# An antibody Fv against a DUF4440 domain-containing protein

The site on this DUF4440 domain-containing protein from Bacillaceae poses a problem of mixed chemistry. A polar, acidic helix lies beside hydrophobic strand residues and loops with exposed backbone groups. A binder must cover the nonpolar surface without depriving polar groups of partners.

Target: MTYDYQELNDLLANDFLEFGSSGNSYDKKAQLYAVSNRTTTNNSIQFTVTDFNIKLLASYVLLATYRTYRHNDSKLALRSSIWKLNEGKWQMIFHQGTPTT

Starting Fv: VH: QVQLQQSAAELARPGASVKMSCKASGYFADIEPIHWVKQRPGQGLEWIGYIVPLDGLAEYNQNFKDKTTLTADKSSSTAYMQLNSLTSEDSAVYYCARQGLYYAFTYWGQGTLVTVSA VL: DIVLTQSPASLAVSLGQRATISCRASESVDKDGNTWLNWFQQTPGQPPKLLIYGASNLASGVPARFSGSGSGTDFSLNIHPMEEDDTAMYFCQQNVRLPYTFGGGTKLEIK

This is the structural model for those sequences.
């Protein structure tokens, strides 16, 4: 998924954590830095989402799991995200993508 | 596309109760909070509260906690608001609203007019 | 609760001129690198329509003659040039924390 800086800043909780496929972890600041460094040549990235499922983990806490197909390079991934409802706003606190091909 | 369809206008007597509905459609209709907003004629807007249809959990503005009851039917992604012990102060249009990607109220129902008269 | 105070309560502006509406918050609406202040337009008999989110970001489909500015507690909505269709009520709203609150509204009309 691609977002502009403001969208990502709104969407990610302050304690956001992502585990990348390289074995590194990334926080909210790292994700915002990556987006702010993109140029006007940013390609439109298109995903097809399948197998979308939501599990309630606790009051106001959700696990989302799904599969993505990235049309730009035909990459498939399994994805998980944990979301928390903060002041009426769903924010992502965790994301992990696991490439399958 | 996200749409919010509200139930028809209500005419009621003081002391009665009314229950109105807001049906959400589109992606994430069962997990996104459905918010409720009151507007008396020619006046400002007051946030009442929200409910998440999936789990029925609600948050209330304290000023409306004793006046309103929020419920939901997750299978139809429909939220309900009941107004109790009606007085003339409850005569208003009641909107449901839903946040968009940037959390501003992008989507609004058409409103349900409640008229309380003796 | 965060109280939002709009001024003026009503405003008449000639076609083609600039209209400016102020919103002042009782507490900062900045949090986590965001400014959680939104602007709505409402014509009679219609629900509110989002104009500006995050103090200064134009909502989809809103003409560029609308603009917003401010941070912390002091905000403005600007309309330039004023057009016939801009006759409406305008509300600021904060969504930094519950309960969400609205300003009292500004009636804008053609002079």
């Amino acid at each position: 998924m691609t977002y502009d800086y403001q969208e990502l800043n709104d969407l990610l909780a302050n304690d956001f954590l992502e585990f990348g496929s390289s074995g590194n972890s990334y926080d909210k600041k790292a994700q915002l830095y990556a987006v702010s460094n993109r140029t006007t040549t940013n390609n439109s990235i298109q995903f097809t989402v399948t197998d979308f499922n939501i599990k309630l983990l606790a009051s106001y806490v959700l696990l989302a799991t799904y599969r993505t197909y990235r049309h730009n390079d035909s990459k498939l991934a399994l994805r998980s995200s944990i979301w928390k409802l903060n002041e009426g706003k769903w924010q992502m606190i965790f994301h992990q993508g696991t490439p399958t091909t | 596309q996200v749409q919010l369809q509200q139930s028809a206008a209500e005419l009621a007597r003081p002391g009665a109760s009314v229950k109105m509905s807001c049906k959400a459609s589109g992606y994430f209709a069962d997990i996104e909070p459905i918010h409720w907003v009151k507007q008396r004629p020619g006046q400002g807007l007051e946030w009442i509260g929200y409910i998440v249809p999936l789990d029925g959990l609600a948050e209330y503005n304290q000023n409306f906690k004793d006046k309103t009851t929020l419920t939901a039917d997750k299978s139809s992604s429909t939220a309900y608001m009941q107004l109790n012990s009606l007085t003339s102060e409850d005569s208003a249009v009641y909107y449901c609203a839903r946040q968009g990607l940037y959390y501003a109220f992008t989507y609004w129902g058409q409103g349900t007019l409640v008229t309380v008269s003796a | 609760d965060i109280v939002l105070t709009q001024s003026p309560a009503s405003l008449a502006v000639s076609l083609g001129q600039r209209a400016t509406i102020s919103c002042r918050a009782s507490e900062s609406v900045d949090k986590d690198g965001n400014t959680w202040l939104n602007w709505f337009q409402q014509t009679p008999g219609q629900p509110p329509k989002l104009l500006i989110y995050g103090a200064s970001n134009l909502a989809s489909g809103v003409p560029a003659r609308f603009s917003g500015s401010g941070s912390g507690t002091d905000f403005s909505l600007n309309i330039h040039p004023m057009e016939e269709d801009d006759t409406a009520m305008y509300f600021c709203q904060q969504n930094v924390r519950l309960p969400y609150t609205f300003g009292g509204g500004t009636k804008l009309e053609i002079k």

All structures and effects here are computed from predicted complexes, not measured. Binder residues carry H: or L: for the heavy or light chain, target residues have no prefix, and numbering is sequential along each chain. Each step is compared with the parent sequence, the best design so far, which is kept unless stated otherwise.

## Step 1. H:Phe28

Changing H: phenylalanine 28 to asparagine leaves predicted affinity about the same. The CDR-H1 ring lies against Phe52, whereas the amide only grazes Phe52 and Ile54. This aromatic contact appears dispensable.

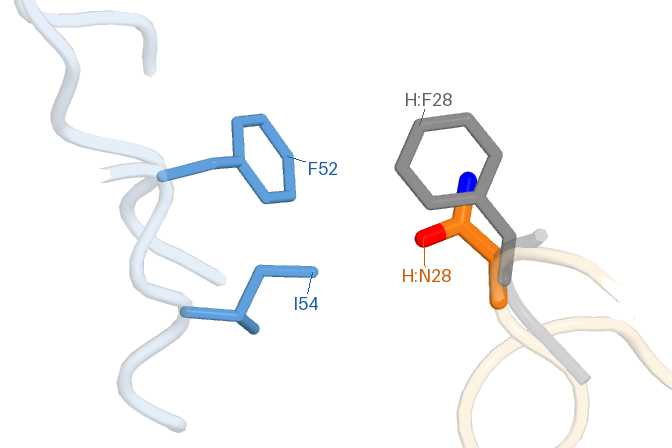
H: phenylalanine 28 to asparagine near Phe52 and Ile54, with the old side chain gray, the new one orange and target residues blue. In every panel, a dashed line is a polar contact in that particular model; the description keeps to bonds found in a majority of the models.

## Step 2. L:Asn57

The substitution of L: asparagine 57 to threonine is predicted to be tolerated. This CDR-L2 residue gives up only a marginal contact with Gln6 on the helix.

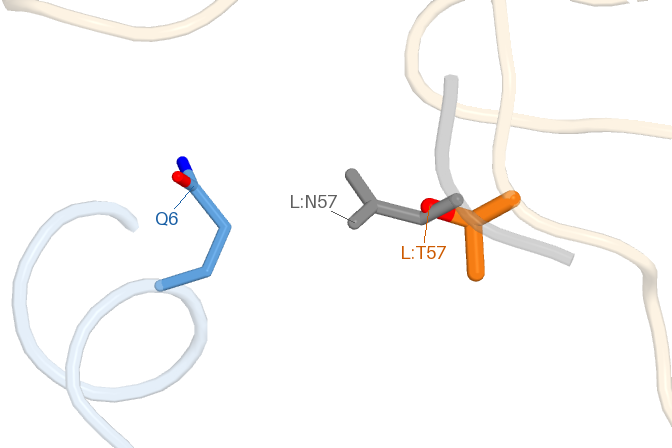
L: asparagine 57 to threonine near Gln6.

## Step 3. H:Leu101 and H:Tyr102

With H: leucine 101 to lysine and H: tyrosine 102 to glycine, predicted affinity increases, and the variant becomes the parent sequence. In CDR-H3, leucine merely rests against Glu7, while lysine forms a salt bridge with it. Position 102 only brushes Asp10 either way. Charge pairing is the likely explanation, although neither substitution is tested alone.

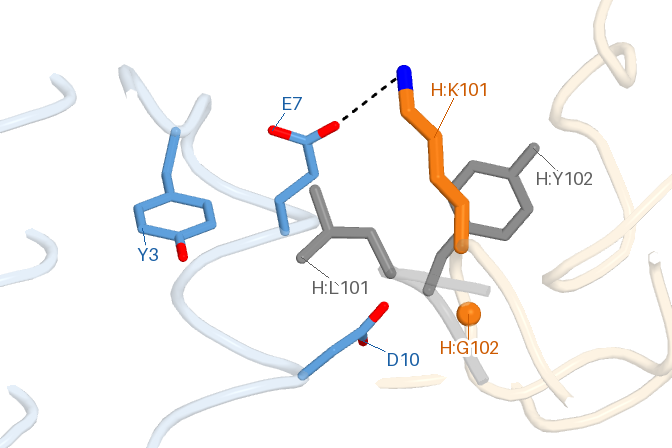
H: leucine 101 to lysine and H: tyrosine 102 to glycine near Tyr3, Glu7 and Asp10.

## Step 4. H:Ile31, H:Tyr103 and L:Trp36

Combining H: isoleucine 31 to alanine, H: tyrosine 103 to glutamate and L: tryptophan 36 to proline sends computed binding sharply down. Alanine keeps the backbone hydrogen bond to Trp90 but no longer reaches Ile54 or Leu62. Both aromatic rings had covered Asp10 and Lys89, and H:Tyr103 also bonded to the Trp90 backbone. Their replacements retain contact only with Lys89. Any of these losses could contribute.

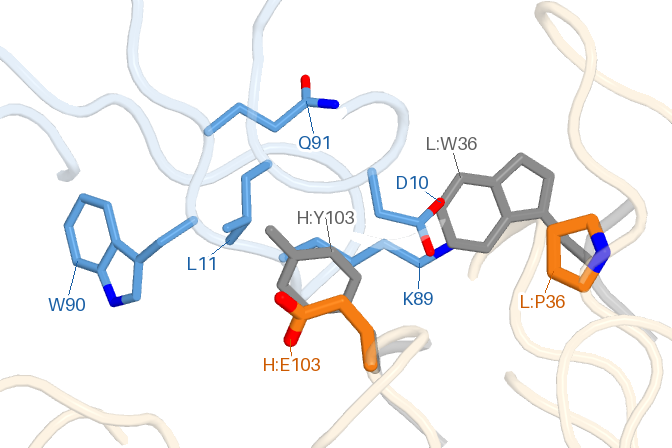
H: tyrosine 103 to glutamate and L: tryptophan 36 to proline near Asp10, Lys89 and Trp90.

## Step 5. H:Phe28

The change of H: phenylalanine 28 to glycine scores level with the parent sequence. Contact with Phe52 disappears, reinforcing the inference that this ring adds little.

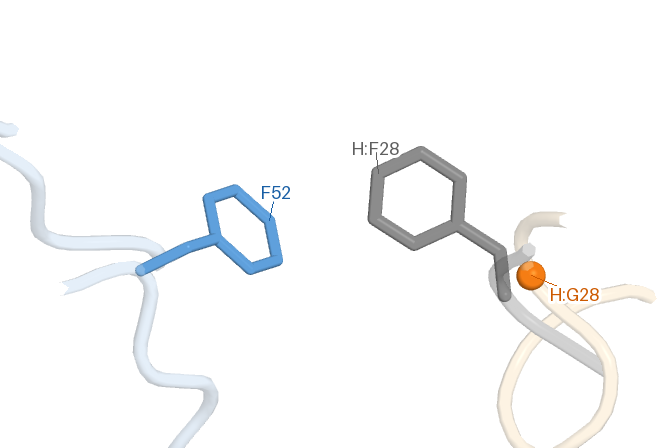
H: phenylalanine 28 to glycine near Phe52.

## Step 6. H:Pro33 and L:Asp32

Together, H: proline 33 to tyrosine and L: aspartate 32 to valine are predicted to be severely damaging. No reliable binding mode emerges, so explanations are tentative. Tyrosine may crowd the space by Leu85 that proline occupies, and valine cannot reproduce aspartate's side-chain hydrogen bond to Asn14.

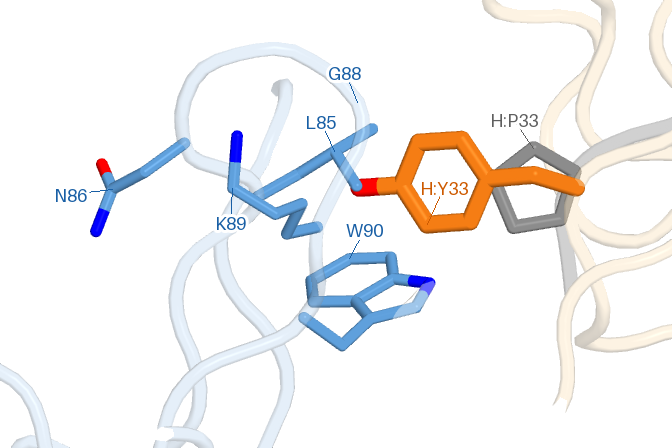
H: proline 33 to tyrosine, overlaid on the parent's pose near Leu85, Gly88 and Trp90.

## Step 7. H:Asp55

Changing H: aspartate 55 to serine is predicted to be advantageous, and the substitution is carried forward. Both CDR-H2 residues touch Leu56, but serine also contacts Ser59 and hydrogen-bonds to its backbone. Neighbouring H:Leu54 now meets Leu56 too. A neutral polar group probably suits this partly hydrophobic edge better than a carboxylate.

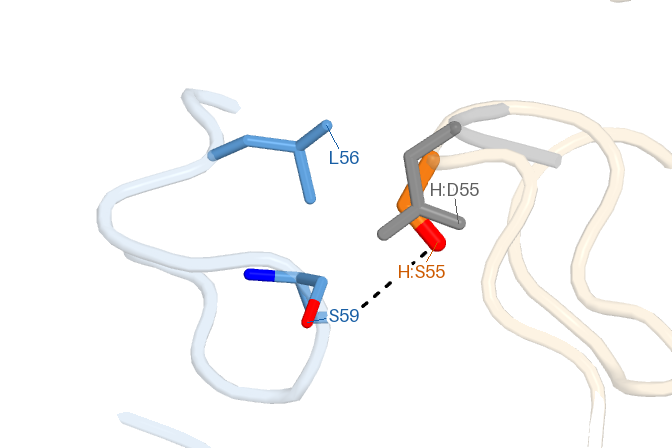
H: aspartate 55 to serine beside Leu56 and Ser59.

## Step 8. H:Gly102 and L:Asp32

Predicted affinity decreases with H: glycine 102 to aspartate and L: aspartate 32 to phenylalanine. Phenylalanine lies against Asn14 but cannot hydrogen-bond to it. H:Asp102 finds no stable partner and may be repelled by nearby Asp10. Hydrogen bonds from CDR-H3 to the Asp10 and Gly88 backbones also vanish.

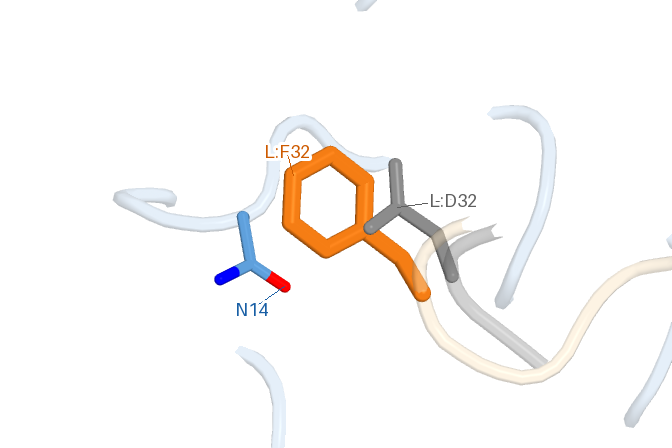
L: aspartate 32 to phenylalanine beside Asn14.

## Step 9. H:Tyr50, H:Tyr103 and L:Asp32

A variant with H: tyrosine 50 to serine, H: tyrosine 103 to glutamate and L: aspartate 32 to lysine scores far below the parent sequence. Serine cannot reach Leu85 and Gly88, and glutamate loses tyrosine's bonds to the Asp10 and Trp90 backbones. Lysine touches Asn14 but forfeits the hydrogen bonds to it and Asn9. The individual costs cannot be separated.

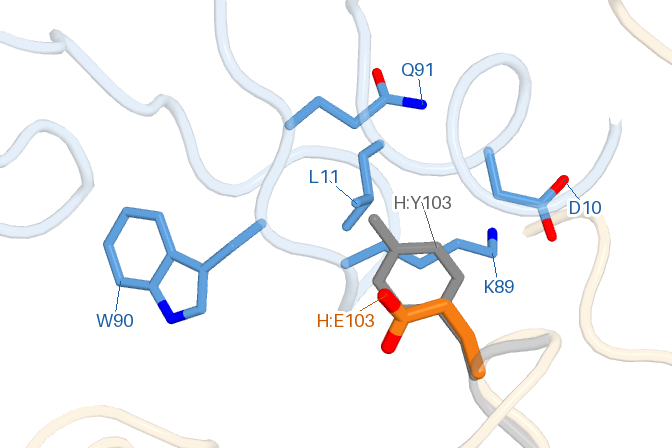
H: tyrosine 103 to glutamate near Asp10, Lys89 and Trp90.

## Step 10. H:Tyr50, H:Leu54 and H:Ser55

Computed binding goes down steeply with H: tyrosine 50 to threonine, H: leucine 54 to tryptophan and H: serine 55 to tyrosine. Position 50 again loses Leu85 and Gly88, and tryptophan only skims Ile54 and Leu56. H:Tyr55 trades Ser59 for contact with Trp90 and a bond to the Val61 backbone, apparently without offsetting the losses.

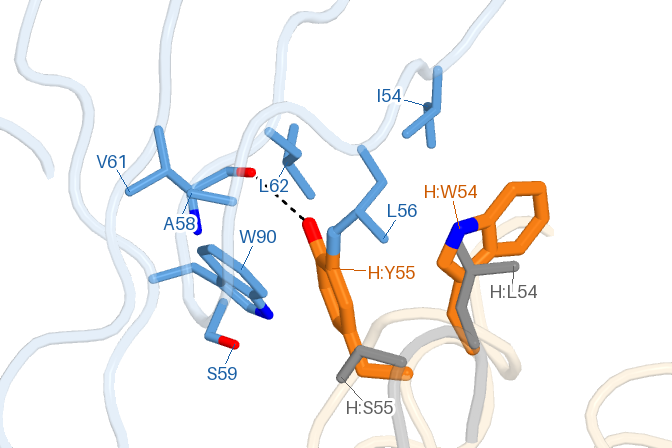
H: leucine 54 to tryptophan and H: serine 55 to tyrosine near Leu56, Ser59, Val61 and Trp90.

## Step 11. H:Ser55 and L:Asn57

The pair H: serine 55 to histidine and L: asparagine 57 to tyrosine is predicted to be tolerated. Histidine preserves serine's contacts, including the hydrogen bond to the Ser59 backbone, so position 55 need not be small. Tyrosine reaches Gln6 without evident net benefit.

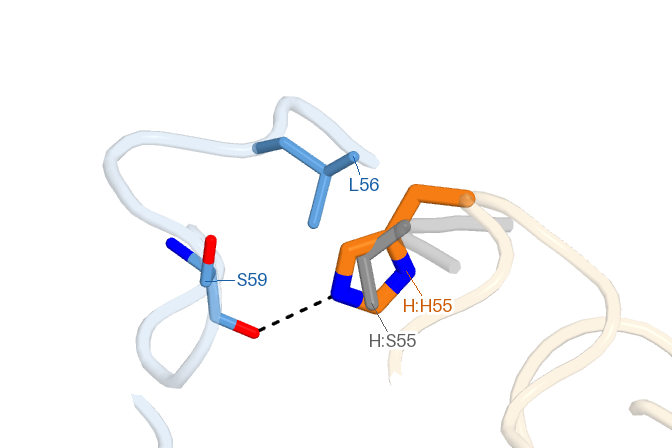
H: serine 55 to histidine beside Leu56 and Ser59.

## Step 12. H:Glu32, H:Pro33 and L:Leu98

With H: glutamate 32 to tryptophan, H: proline 33 to arginine and L: leucine 98 to phenylalanine, predicted affinity decreases greatly. The complex cannot be modelled with confidence. All three substitutions add bulk near the stretch from Leu85 to Trp90, so crowding is plausible but unproven.

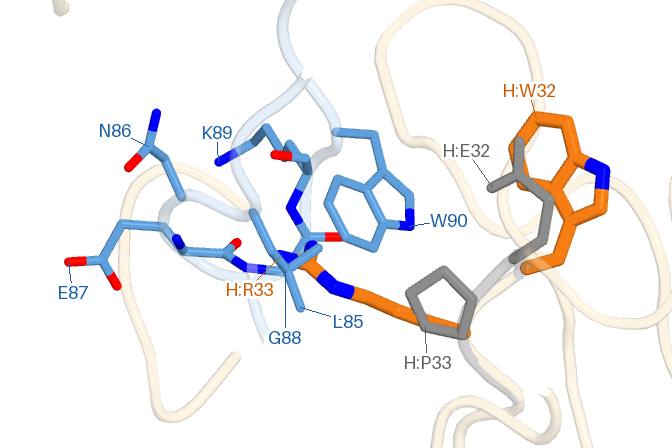
H: glutamate 32 to tryptophan and H: proline 33 to arginine, overlaid on the parent's pose near Leu85, Gly88 and Trp90.

## Step 13. H:Leu54 and L:Val96

Changing H: leucine 54 to isoleucine and L: valine 96 to aspartate leaves computed binding essentially unchanged. Isoleucine touches Leu56 more lightly. Position 96 in CDR-L3 still binds Lys89 through its backbone, and the new carboxylate forms no salt bridge.

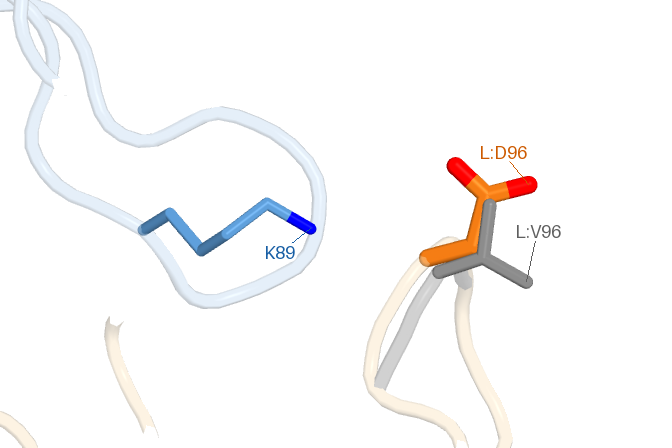
L: valine 96 to aspartate near Lys89.

## Step 14. H:Ser55

The substitution of H: serine 55 to isoleucine scores below the parent sequence. Contact with Leu56 survives, but the bond to Ser59 is lost, as is packing by neighbouring H:Leu54 and H:Leu57. The comparison with serine and histidine suggests that hydrogen bonding matters more here than hydrophobicity.

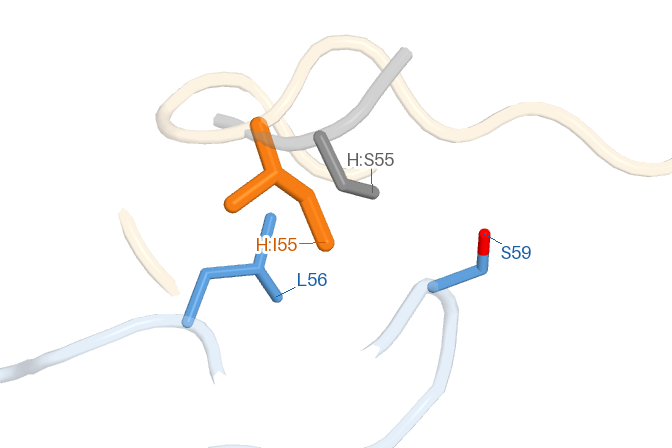
H: serine 55 to isoleucine beside Leu56 and Ser59.

## Step 15. H:Pro53, L:Trp36 and L:Tyr100

Computed binding goes up with H: proline 53 to isoleucine, L: tryptophan 36 to tyrosine and L: tyrosine 100 to tryptophan, and all three enter the parent sequence. L:Tyr36 replaces packing against Asp10 and Lys89 with a hydrogen bond to Asp10, a natural partner for its hydroxyl. Position 100 exchanges a bond to the Glu87 backbone for packing against Lys89. Position 53 stays out of contact, though H:Tyr50 in the same loop gains a bond to the Gly88 backbone.

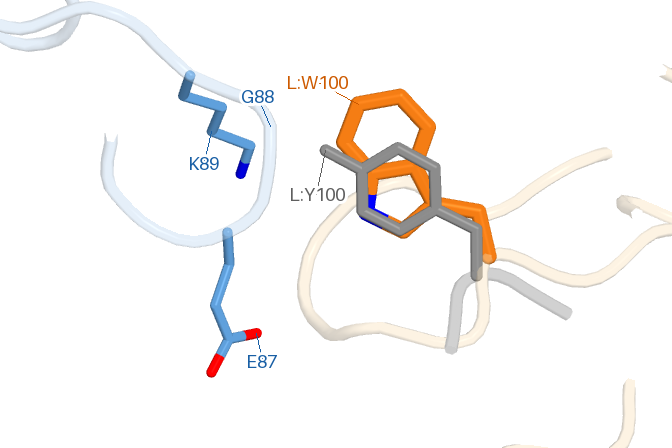
L: tyrosine 100 to tryptophan near Glu87, Gly88 and Lys89.

## Step 16. H:Phe28 and L:Trp100

Pairing H: phenylalanine 28 to asparagine with L: tryptophan 100 to tyrosine has little effect on predicted affinity. Asparagine loosens contact with Phe52 and Ile54, while tyrosine regains the Glu87 bond and L:Tyr36 covers Lys89. Tryptophan is therefore probably not essential to the preceding gain.

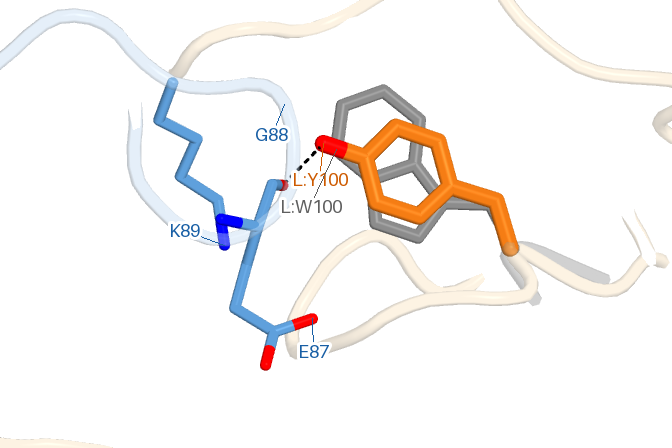
L: tryptophan 100 to tyrosine near Glu87, Gly88 and Lys89.

## Step 17. H:Tyr50 and L:Asn57

The combination of H: tyrosine 50 to histidine and L: asparagine 57 to tyrosine is predicted to be damaging. The shorter histidine scarcely reaches Leu85 and Gly88 and loses the bond to the Gly88 backbone. L:Tyr57 replaces a hydrogen bond to Gln6 with packing. Since step 11 tolerates that tyrosine, position 50 is the likelier cause.

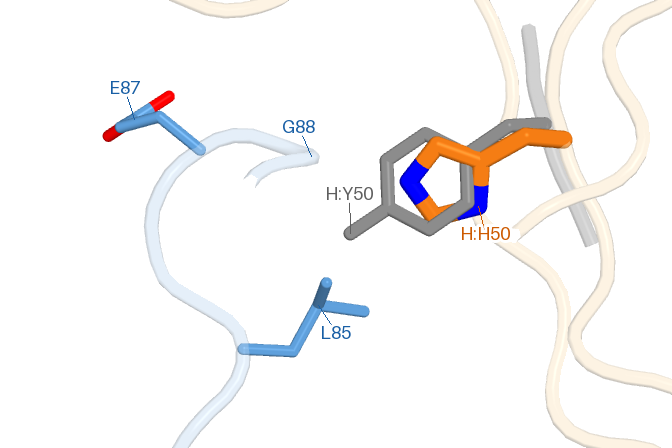
H: tyrosine 50 to histidine near Leu85, Glu87 and Gly88.

## Step 18. L:Asp32

Changing L: aspartate 32 to asparagine is predicted to be neutral. The amide preserves the bond to Asn14, and the backbone still binds Asn9. This CDR-L1 position seems not to require a charge.

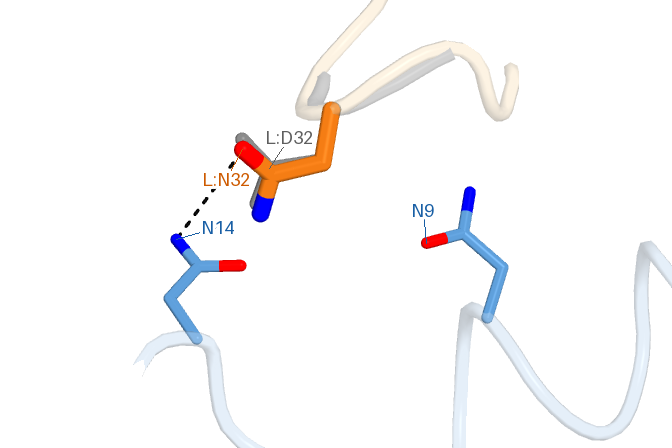
L: aspartate 32 to asparagine beside Asn9 and Asn14.

## The design and the site's preferences

The best design comes from step 15. It carries H:Ile53, H:Ser55, H:Lys101, H:Gly102, L:Tyr36 and L:Trp100, has a confidently modelled interface, and scores far above the starting Fv.

Final Fv: VH: QVQLQQSAAELARPGASVKMSCKASGYFADIEPIHWVKQRPGQGLEWIGYIVILSGLAEYNQNFKDKTTLTADKSSSTAYMQLNSLTSEDSAVYYCARQGKGYAFTYWGQGTLVTVSA VL: DIVLTQSPASLAVSLGQRATISCRASESVDKDGNTYLNWFQQTPGQPPKLLIYGASNLASGVPARFSGSGSGTDFSLNIHPMEEDDTAMYFCQQNVRLPWTFGGGTKLEIK

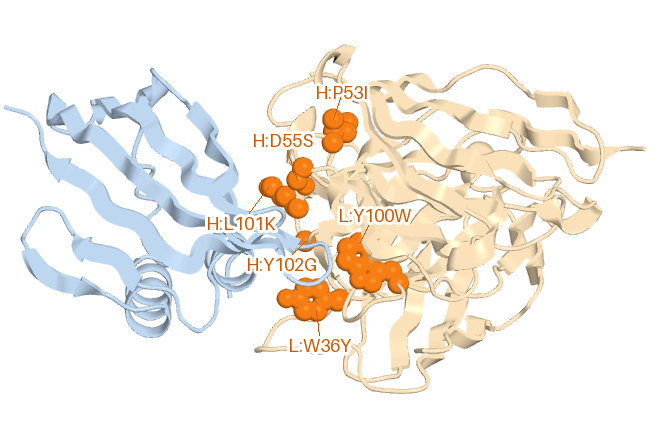
The final complex, with the target pale blue, the binder pale orange and side chains that differ from the start as orange spheres.

Along the helix, the predictions favor a positive H:101 facing Glu7, a hydrogen-bonding tyrosine at L:36 facing Asp10, and aspartate or asparagine at L:32 facing Asn14. Across the strands and loops, they favor a neutral hydrogen-bonding residue at H:55, hydrophobic H:Ile31 against Ile54 and Leu62, and tyrosines at H:50 and H:103 that combine packing with bonds to the target backbone. H:28 is permissive, and L:100 accepts tyrosine or tryptophan.

Isoleucine at H:55 is predicted to weaken binding. On evidence from combined substitutions only, the predictions also argue against shortening H:Tyr50, enlarging H:Pro33, placing proline at L:36, and putting acidic residues at H:102 or H:103 beside Asp10.